The starting design was a 67-residue minibinder with an acidic leading loop and two helices, modelled against a pimeloyl-[acyl-carrier protein] methyl ester esterase from the Terrabacteria group. All structures and binding outcomes here were predicted by computer, and none was measured.

Target sequence: MSSTGEIITLRDGRRAMVHRLGAEAGRRVVVFCHPAPGAGAFDPDPAATRAAGVTLLALDRPGYGRSDPATGWADVPSAADDLAELLDQRGLGPVPVVGWSAGGRVALALAARRPELVRRLAVLATPAPDEEVPWVDPGQREQLAALRGQPVEQVRDRLDAELAGLVPADPQDPQALRTLLGAGPADEAALATPGAARQFADLLATAFAQGARGLVDEIAGYVLRPWGFTPDQVRAATLLLYGADDALAGPEHGRWWRDALPDARLEVVPDAGHLLVVPSWARVLDYLVGPPTRATSAREAVAYILRAP

Starting binder: DRRYDDDDDDDDDDERRELRKKLREEYFENLFEFFMKSRAANGDGDFDEDTIERMMRIMELYAKLMS

Predicted structure:
Amino acid sequence: MSSTGEIITLRDGRRAMVHRLGAEAGRRVVVFCHPAPGAGAFDPDPAATRAAGVTLLALDRPGYGRSDPATGWADVPSAADDLAELLDQRGLGPVPVVGWSAGGRVALALAARRPELVRRLAVLATPAPDEEVPWVDPGQREQLAALRGQPVEQVRDRLDAELAGLVPADPQDPQALRTLLGAGPADEAALATPGAARQFADLLATAFAQGARGLVDEIAGYVLRPWGFTPDQVRAATLLLYGADDALAGPEHGRWWRDALPDARLEVVPDAGHLLVVPSWARVLDYLVGPPTRATSAREAVAYILRAP
Amino acid sequence: DRRYDDDDDDDDDDERRELRKKLREEYFENLFEFFMKSRAANGDGDFDEDTIERMMRIMELYAKLMS
């Protein structure tokens, strides 16, 4: 089932695709920030989303899906500002926000730059800054510094040629899914969940609808440019969720964010990898919006609200 | 409950760190194989050592974005 989408126009003239997913009559809007590569039409667990009464709101980031490419750097602060513009246009906020992988950077930046728009924050499998939890060898770090000194057009030209091979010929190919989504052995149950593989395949097909445009631009912008906030600016209560067996963003990344953020709680999920967003979705929604709407007495709601984050 | 939230000390033991290191190495090997097969399918399968090294570095940038 494809999402309901509409095109909006941003202040700078770019067109962007906005998706609404989940409960049709839902009054609990949650913003979802998609991974890289990725797109906004992705519901990790539609049954859980529907049970929570949630409508997911997601923007295709520049160069993905049907959203115009960035005209300069496609970096974290500009992606957060696009989301803020969407929320302003819709008169929405404060709302809960969740980001997965690269999307967690965007969610954090939104919470830091526009705290009045973000009610609660969930960050799933998002890396810490490379300087703080190193990912690359020291020699590779020197080459990264050289790339940071170049104009965006020159970086883009270099990366276009080298990264064309990452565009999958068949987004439904299981090896393409595993590789491009960062799946490890602990993620096989998530991939086997009915409907999940189809949603992942649709995510990748949409992510590459403009070839590698979005991916190349985000490698340039998210890896090489500052994220546009400091952790102490993130005032929202934050759930950090990391898989114990995540090869890409292991628990050490979550510990860094927990220690850096003013009001954060880390949960490390045993036997889970980078795709934990699927098996953990009900937990994430419970944190963000509380228990399903039909179950709560006033006393139970107060008890829920007062429990430790 | 608070113990669960503080289990990062258990996550840092040598055995768990070694497992994650091996998983990361396997991921990079799979990413490289995927990339090489994709380029070969597009008729661009011949690489010198310098080109292969650059490709591996750029694929590490990709993995860093994704994580």

The binder's first helix laid Tyr27, Leu31, Phe34 and Phe35 along the target surface around Thr179 and Leu166. Its second helix set Tyr62 and Leu65 against target Ile219, with Met66 on Leu248. Salt bridges joined binder Asp12, Arg20 and Lys64 to target Arg255, Glu252 and Asp130, respectively. This design was the initial reference, the best so far, on which candidates were built and against which they were judged.

The first candidate changed aspartate 11 to tryptophan, phenylalanine 34 to threonine and leucine 65 to asparagine. The predicted effect on binding was detrimental. Trp11 found a patch around target Pro251, but Thr34 lost the ring's contacts with target Leu166, Pro168 and Leu180. Asn65 hydrogen-bonded to target Arg105 while giving up Ala36, Glu218 and Tyr222. The new contacts apparently could not repay the lost hydrophobic packing.

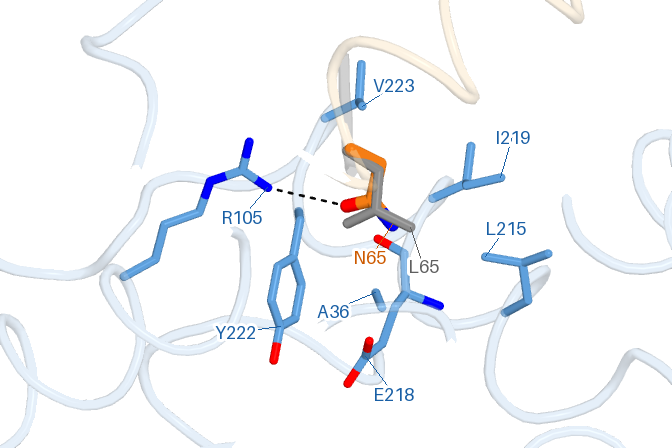
Leucine 65 to asparagine near target Arg105, Ile219 and Tyr222, with the old side chain gray, the new one orange and target residues blue. The close-ups each come from a single predicted structure, whose polar contacts are dashed; the text goes by what most predictions agree on, which may be fewer bonds.

The next candidate changed leucine 19 to lysine, phenylalanine 35 to methionine and glutamate 60 to leucine. Its complex was predicted to be tighter. Lys19 turned a glancing contact with target Asp245 into a salt bridge. Met35 kept only target Leu166 of the ring's partners, while Leu60 traded a hydrogen bond to target Gln140 for packing on that residue and Val136. Charge pairing and nonpolar burial may both have helped, and this became the reference.

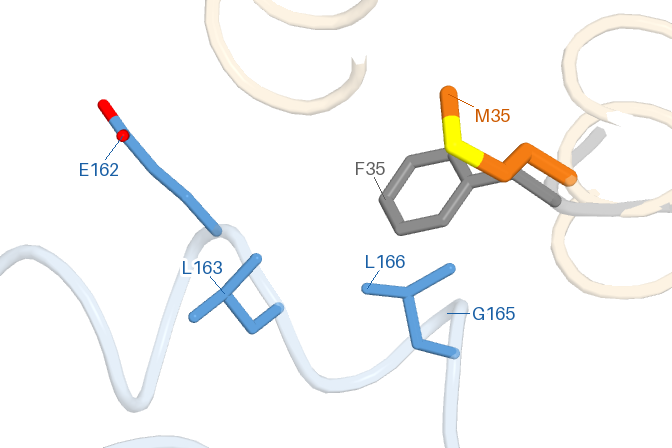
Phenylalanine 35 to methionine beside target Glu162, Leu163, Gly165 and Leu166.

Arginine 3 to glycine with tyrosine 27 to tryptophan was flagged as a possible gain in predicted affinity. Position 3 had no steady contact either way. Trp27 preserved the hydrogen bond to the backbone of target Thr179 and the packing on Leu248, but no longer packed on Thr179 or Gly182. The contacts did not readily explain the gain. Both substitutions were carried forward.

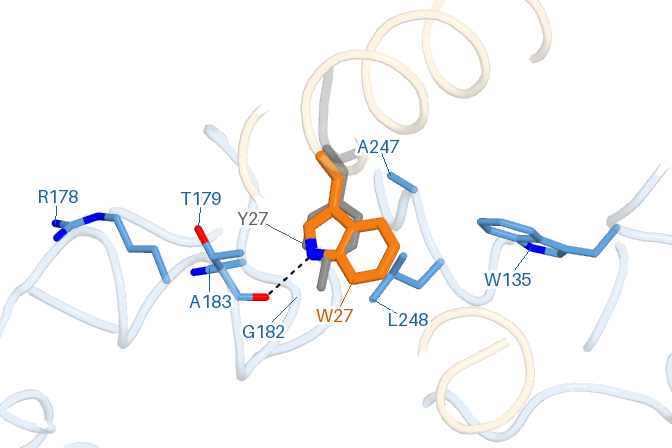
Tyrosine 27 to tryptophan among target Trp135, Thr179, Gly182 and Leu248.

Changing arginine 20 to asparagine, leucine 61 to tyrosine and serine 67 to histidine had an unfavorable computed effect. Tyr61 added target Leu147 and Leu159, and His67 reached Pro127 and His253 while leaving Leu248. The short, neutral Asn20, however, lost both the salt bridge to target Glu252 and the hydrogen bond to the Ala244 backbone, a plausible cost.

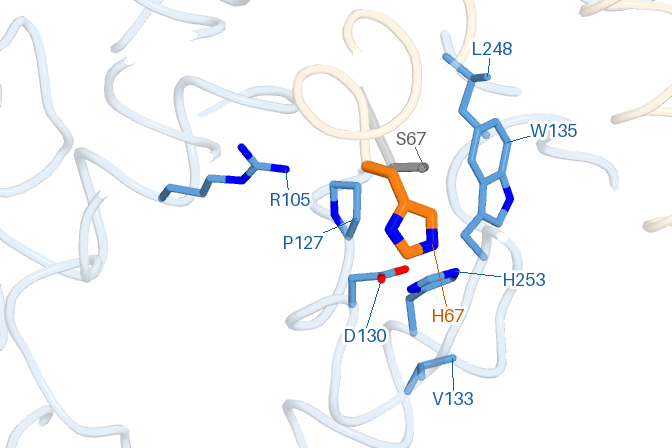
Serine 67 to histidine near target Pro127, Trp135, Leu248 and His253.

With methionine 35 to leucine, arginine 57 to leucine and serine 67 to tryptophan, the modelled complex was about as tight as the reference's. Leu35 still met target Leu166. Leu57 gave up a salt bridge to target Glu162 but escaped the like charge of Arg158 and packed on Leu147 and Leu159. Trp67 kept target Trp135 and Leu248 without serine's hydrogen bonds. These trades may have cancelled, and the reference stayed.

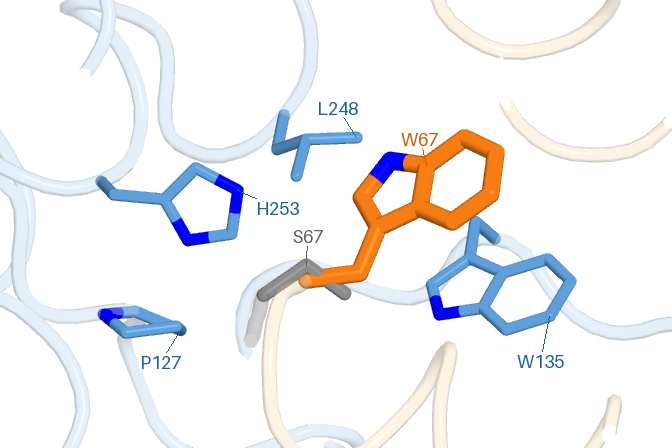
Serine 67 to tryptophan near target Pro127, Trp135, Leu248 and His253.

Serine 38 to asparagine, tyrosine 62 to histidine and methionine 66 to leucine drew a flag for a predicted affinity loss. Asn38 kept its hydrogen bonds to the target backbone and added Ala169. His62 touched Ile219 but lost tyrosine's packing on target Pro37, Leu166, Leu180 and Leu215, along with its hydrogen bond to the Leu180 backbone. Leu66 let go of target Leu181. A smaller, more polar ring probably suited this greasy pocket poorly.

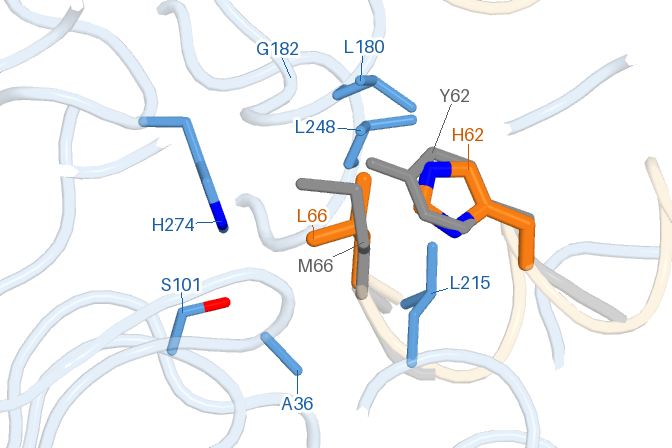
Methionine 66 to leucine and tyrosine 62 to histidine near target Leu180, Leu215 and Leu248.

The computed effect of tyrosine 4 to aspartate, glutamate 33 to glycine and arginine 54 to leucine was detrimental. Position 4 stayed clear of the target, position 33 lost only a brush with target Gln175, and Leu54 packed on Glu162 as arginine had. The contacts explained little, though glycine can destabilize a helix and leucine offers no positive charge to a nearby glutamate.

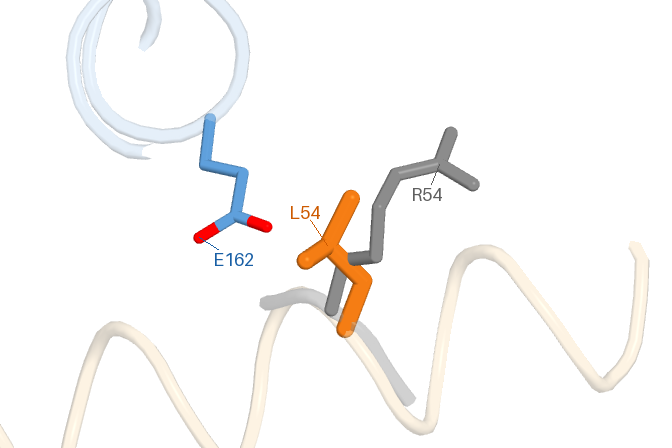
Arginine 54 to leucine beside target Glu162.

The candidate bearing aspartate 9 to threonine, aspartate 12 to glutamine and serine 67 to glutamine was expected to bind more loosely. Neither Thr9 nor Gln12 held the target steadily, so the salt bridge to target Arg255 disappeared. Gln67 gained target Pro127 but lost Leu248 and the hydrogen bond to Trp135. Either end of the binder could have been responsible.

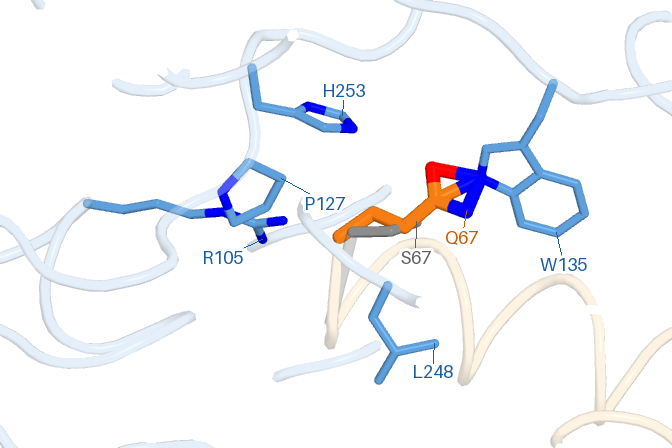
Serine 67 to glutamine near target Arg105, Pro127, Trp135 and Leu248.

Alanine 63 to isoleucine, methionine 66 to valine and serine 67 to leucine were flagged for a possible drop in predicted affinity. Ile63 met target Trp135, as alanine had. Val66 left target Leu181 and Leu248 for Ala36 and a backbone hydrogen bond to Ser101. Leu67 kept only target Leu248, and binder Arg24 and Phe28 came off Trp135. Branched side chains may have seated the helix end less well.

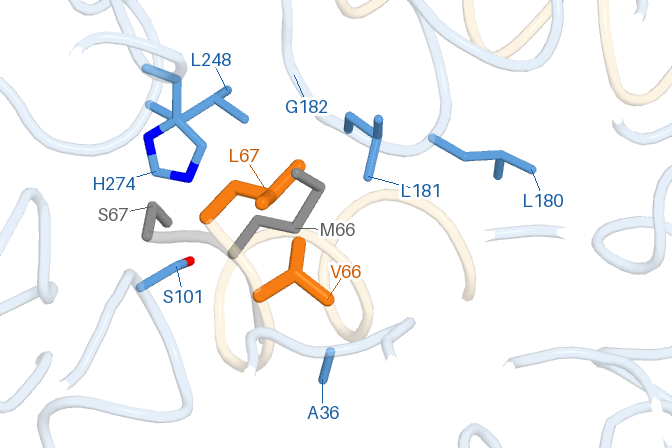
Serine 67 to leucine and methionine 66 to valine near target Ala36, Ser101, Leu181 and Leu248, with the old binder laid onto the new pose.

The predicted effect of aspartate 12 to glutamate, leucine 31 to arginine and serine 38 to valine was severely detrimental. The complex could not be placed reliably, so new contacts were unknown. In the reference, Asp12 paired with target Arg255, Leu31 rested on Thr179, and Ser38 hydrogen-bonded to the backbone of Gly165 and Val167. Valine has no polar side chain to offer, and arginine might have buried a charge, but the cause remained unresolved.

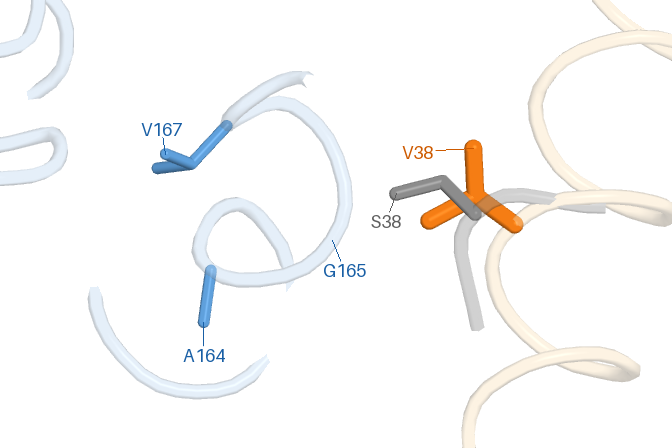
Serine 38 to valine near target Ala164, Gly165 and Val167.

A complex carrying tyrosine 4 to isoleucine, leucine 60 to phenylalanine and alanine 63 to isoleucine was predicted to be looser. Position 4 remained unengaged, Phe60 met the same target Val136, Gln140 and Leu144 as leucine, and Ile63 stayed on Trp135. The added bulk found no new partners, though the contacts showed no clear reason for a loss.

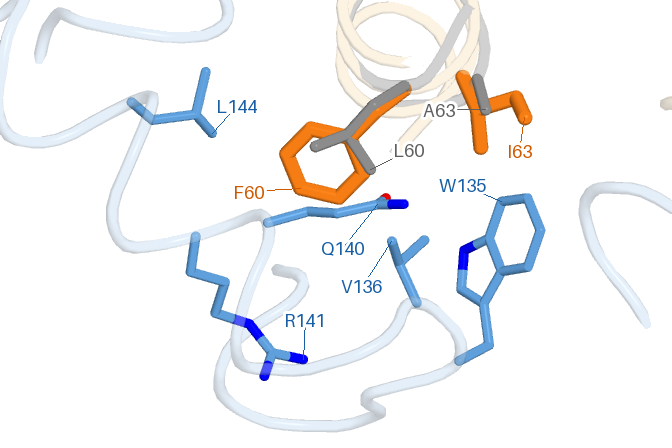
Leucine 60 to phenylalanine and alanine 63 to isoleucine near target Trp135, Val136, Gln140 and Leu144.

Leucine 31 to alanine with leucine 65 to methionine raised a flag for weaker predicted binding. Ala31 still touched target Thr179, with less side chain to bury. Met65 exchanged target Tyr222 for Glu218, keeping Ala36, Ile219 and its backbone hydrogen bond to Arg105. Binder Phe28 also lost target Trp135, suggesting that the packing had shifted.

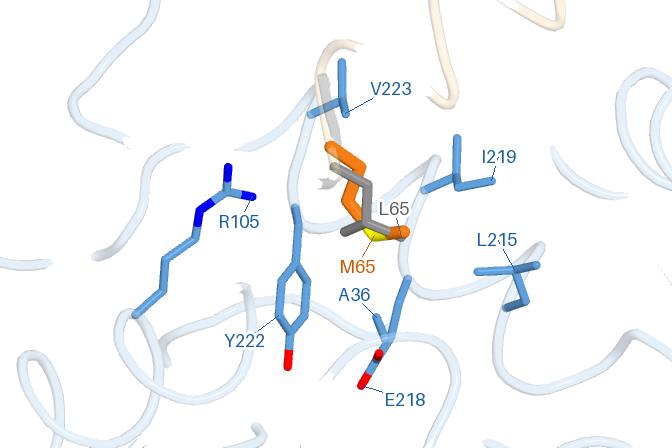
Leucine 65 to methionine near target Ala36, Glu218, Ile219 and Tyr222.

The computed effect of arginine 2 to aspartate, leucine 23 to glutamate and isoleucine 58 to glycine was favorable. Position 2 had no steady contact, and Glu23 retained only target Pro185, losing Asp245 and Ala247. Gly58 replaced packing on target Glu162, Leu163 and Leu166 with a backbone hydrogen bond to Glu162. Binder Met35 now reached target Leu163, and Arg39 reached Ala164, so removing bulk may have let neighbors settle closer. This candidate became the reference.

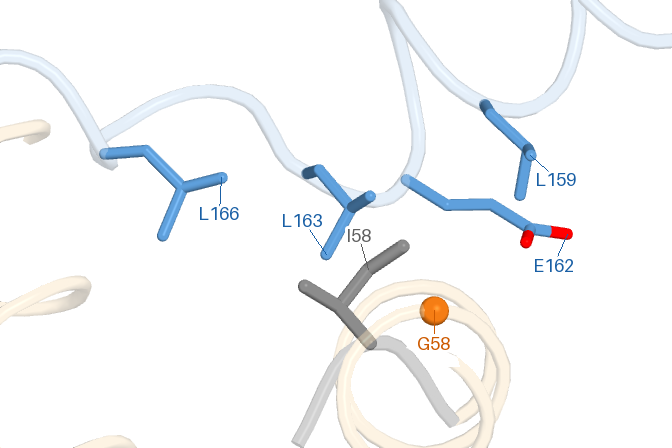
Isoleucine 58 to glycine beside target Leu159, Glu162, Leu163 and Leu166.

With aspartate 5 to valine and leucine 65 to methionine, the complex was expected to be about as tight as before. Position 5 stayed away from the target. Met65 kept leucine's partners and added target Ala36 and Glu218 without evident benefit. Methionine seemed tolerable here, pointing tentatively to Ala31 in the earlier loss. The reference was retained.

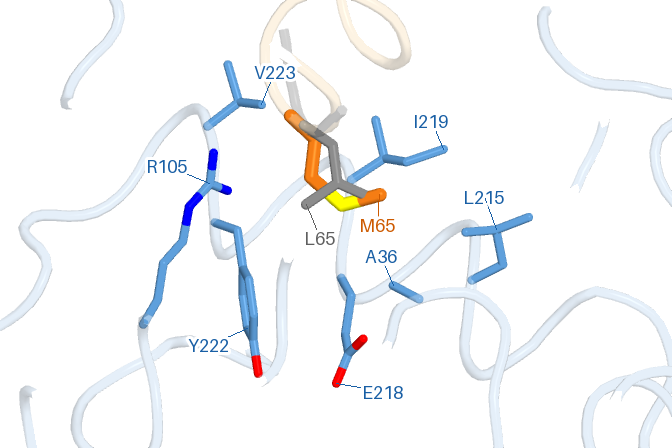
Leucine 65 to methionine among target Ala36, Arg105, Ile219 and Tyr222.

Lysine 19 to arginine, serine 38 to asparagine and leucine 65 to methionine were flagged as probably leaving predicted affinity unchanged. Arg19 restored the salt bridge to target Asp245, which lysine no longer made in this reference. Asn38 reproduced serine's hydrogen bonds, and Met65 again added target Ala36 and Glu218. Each substitution conserved its position's chemistry, and none was kept.

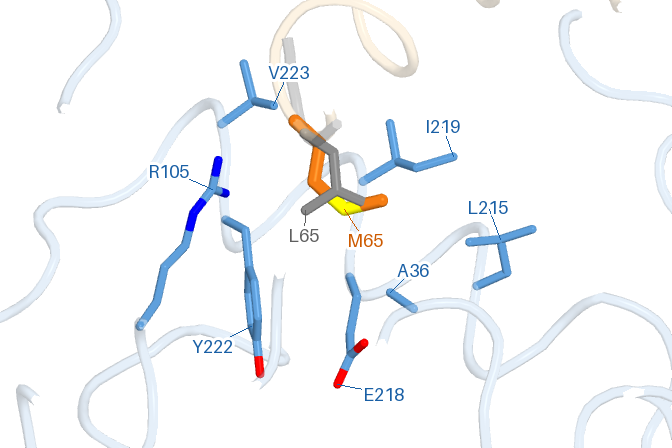
Leucine 65 to methionine near target Arg105, Glu218, Ile219 and Tyr222.

The modelled effect of aspartate 7 to glutamate and serine 38 to asparagine was neutral. Position 7 made no steady contact, and Asn38 again bonded to the backbone of target Gly165 and Val167. Its apparent tolerance suggested that the earlier loss involving Asn38 came from position 62 or 66. The reference stood.

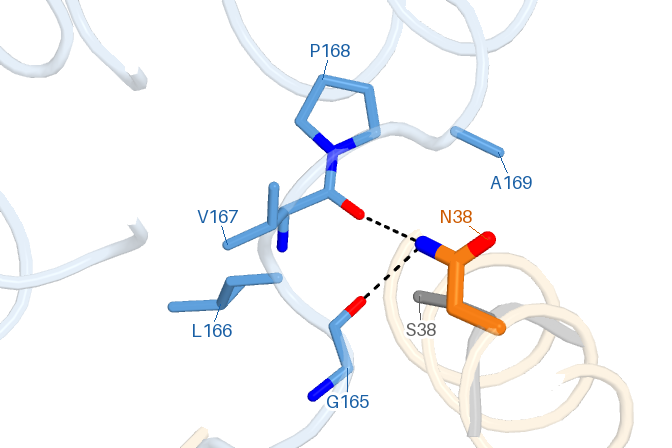
Serine 38 to asparagine beside target Gly165, Leu166 and Val167.

The best design overall carried Asp2, Gly3, Lys19, Glu23, Trp27, Met35, Gly58 and Leu60. It had a confidently modelled interface and was predicted to bind far better than the start.

Final binder: DDGYDDDDDDDDDDERREKRKKEREEWFENLFEFMMKSRAANGDGDFDEDTIERMMRGMLLYAKLMS

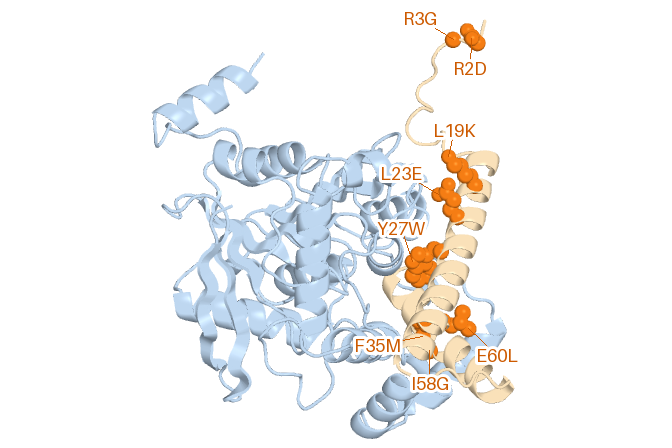
The whole final complex, with the target pale blue, the binder pale orange and side chains differing from the start as orange spheres.

Because substitutions came in groups, the preference at any single position remained an inference. The predictions favored a hydrophobic core: Phe34 and Tyr62 around target Leu166, Trp27 and Leu31 by Thr179, Met66 on Leu248, and leucine or methionine at 65 against Ile219 and Tyr222. Flexible nonpolar side chains suited positions 35 and 60, while the best design stayed small at 58 and 63. At the edges, the predictions favored serine or asparagine at 38 for the target backbone, and serine or tryptophan at 67 touching both Trp135 and Leu248. They also favored keeping Asp12, Arg20 and Lys64 paired with target Arg255, Glu252 and Asp130. They argued against smaller or polar replacements for the core side chains, extra bulk at 63, and removing the charges at 12 and 20.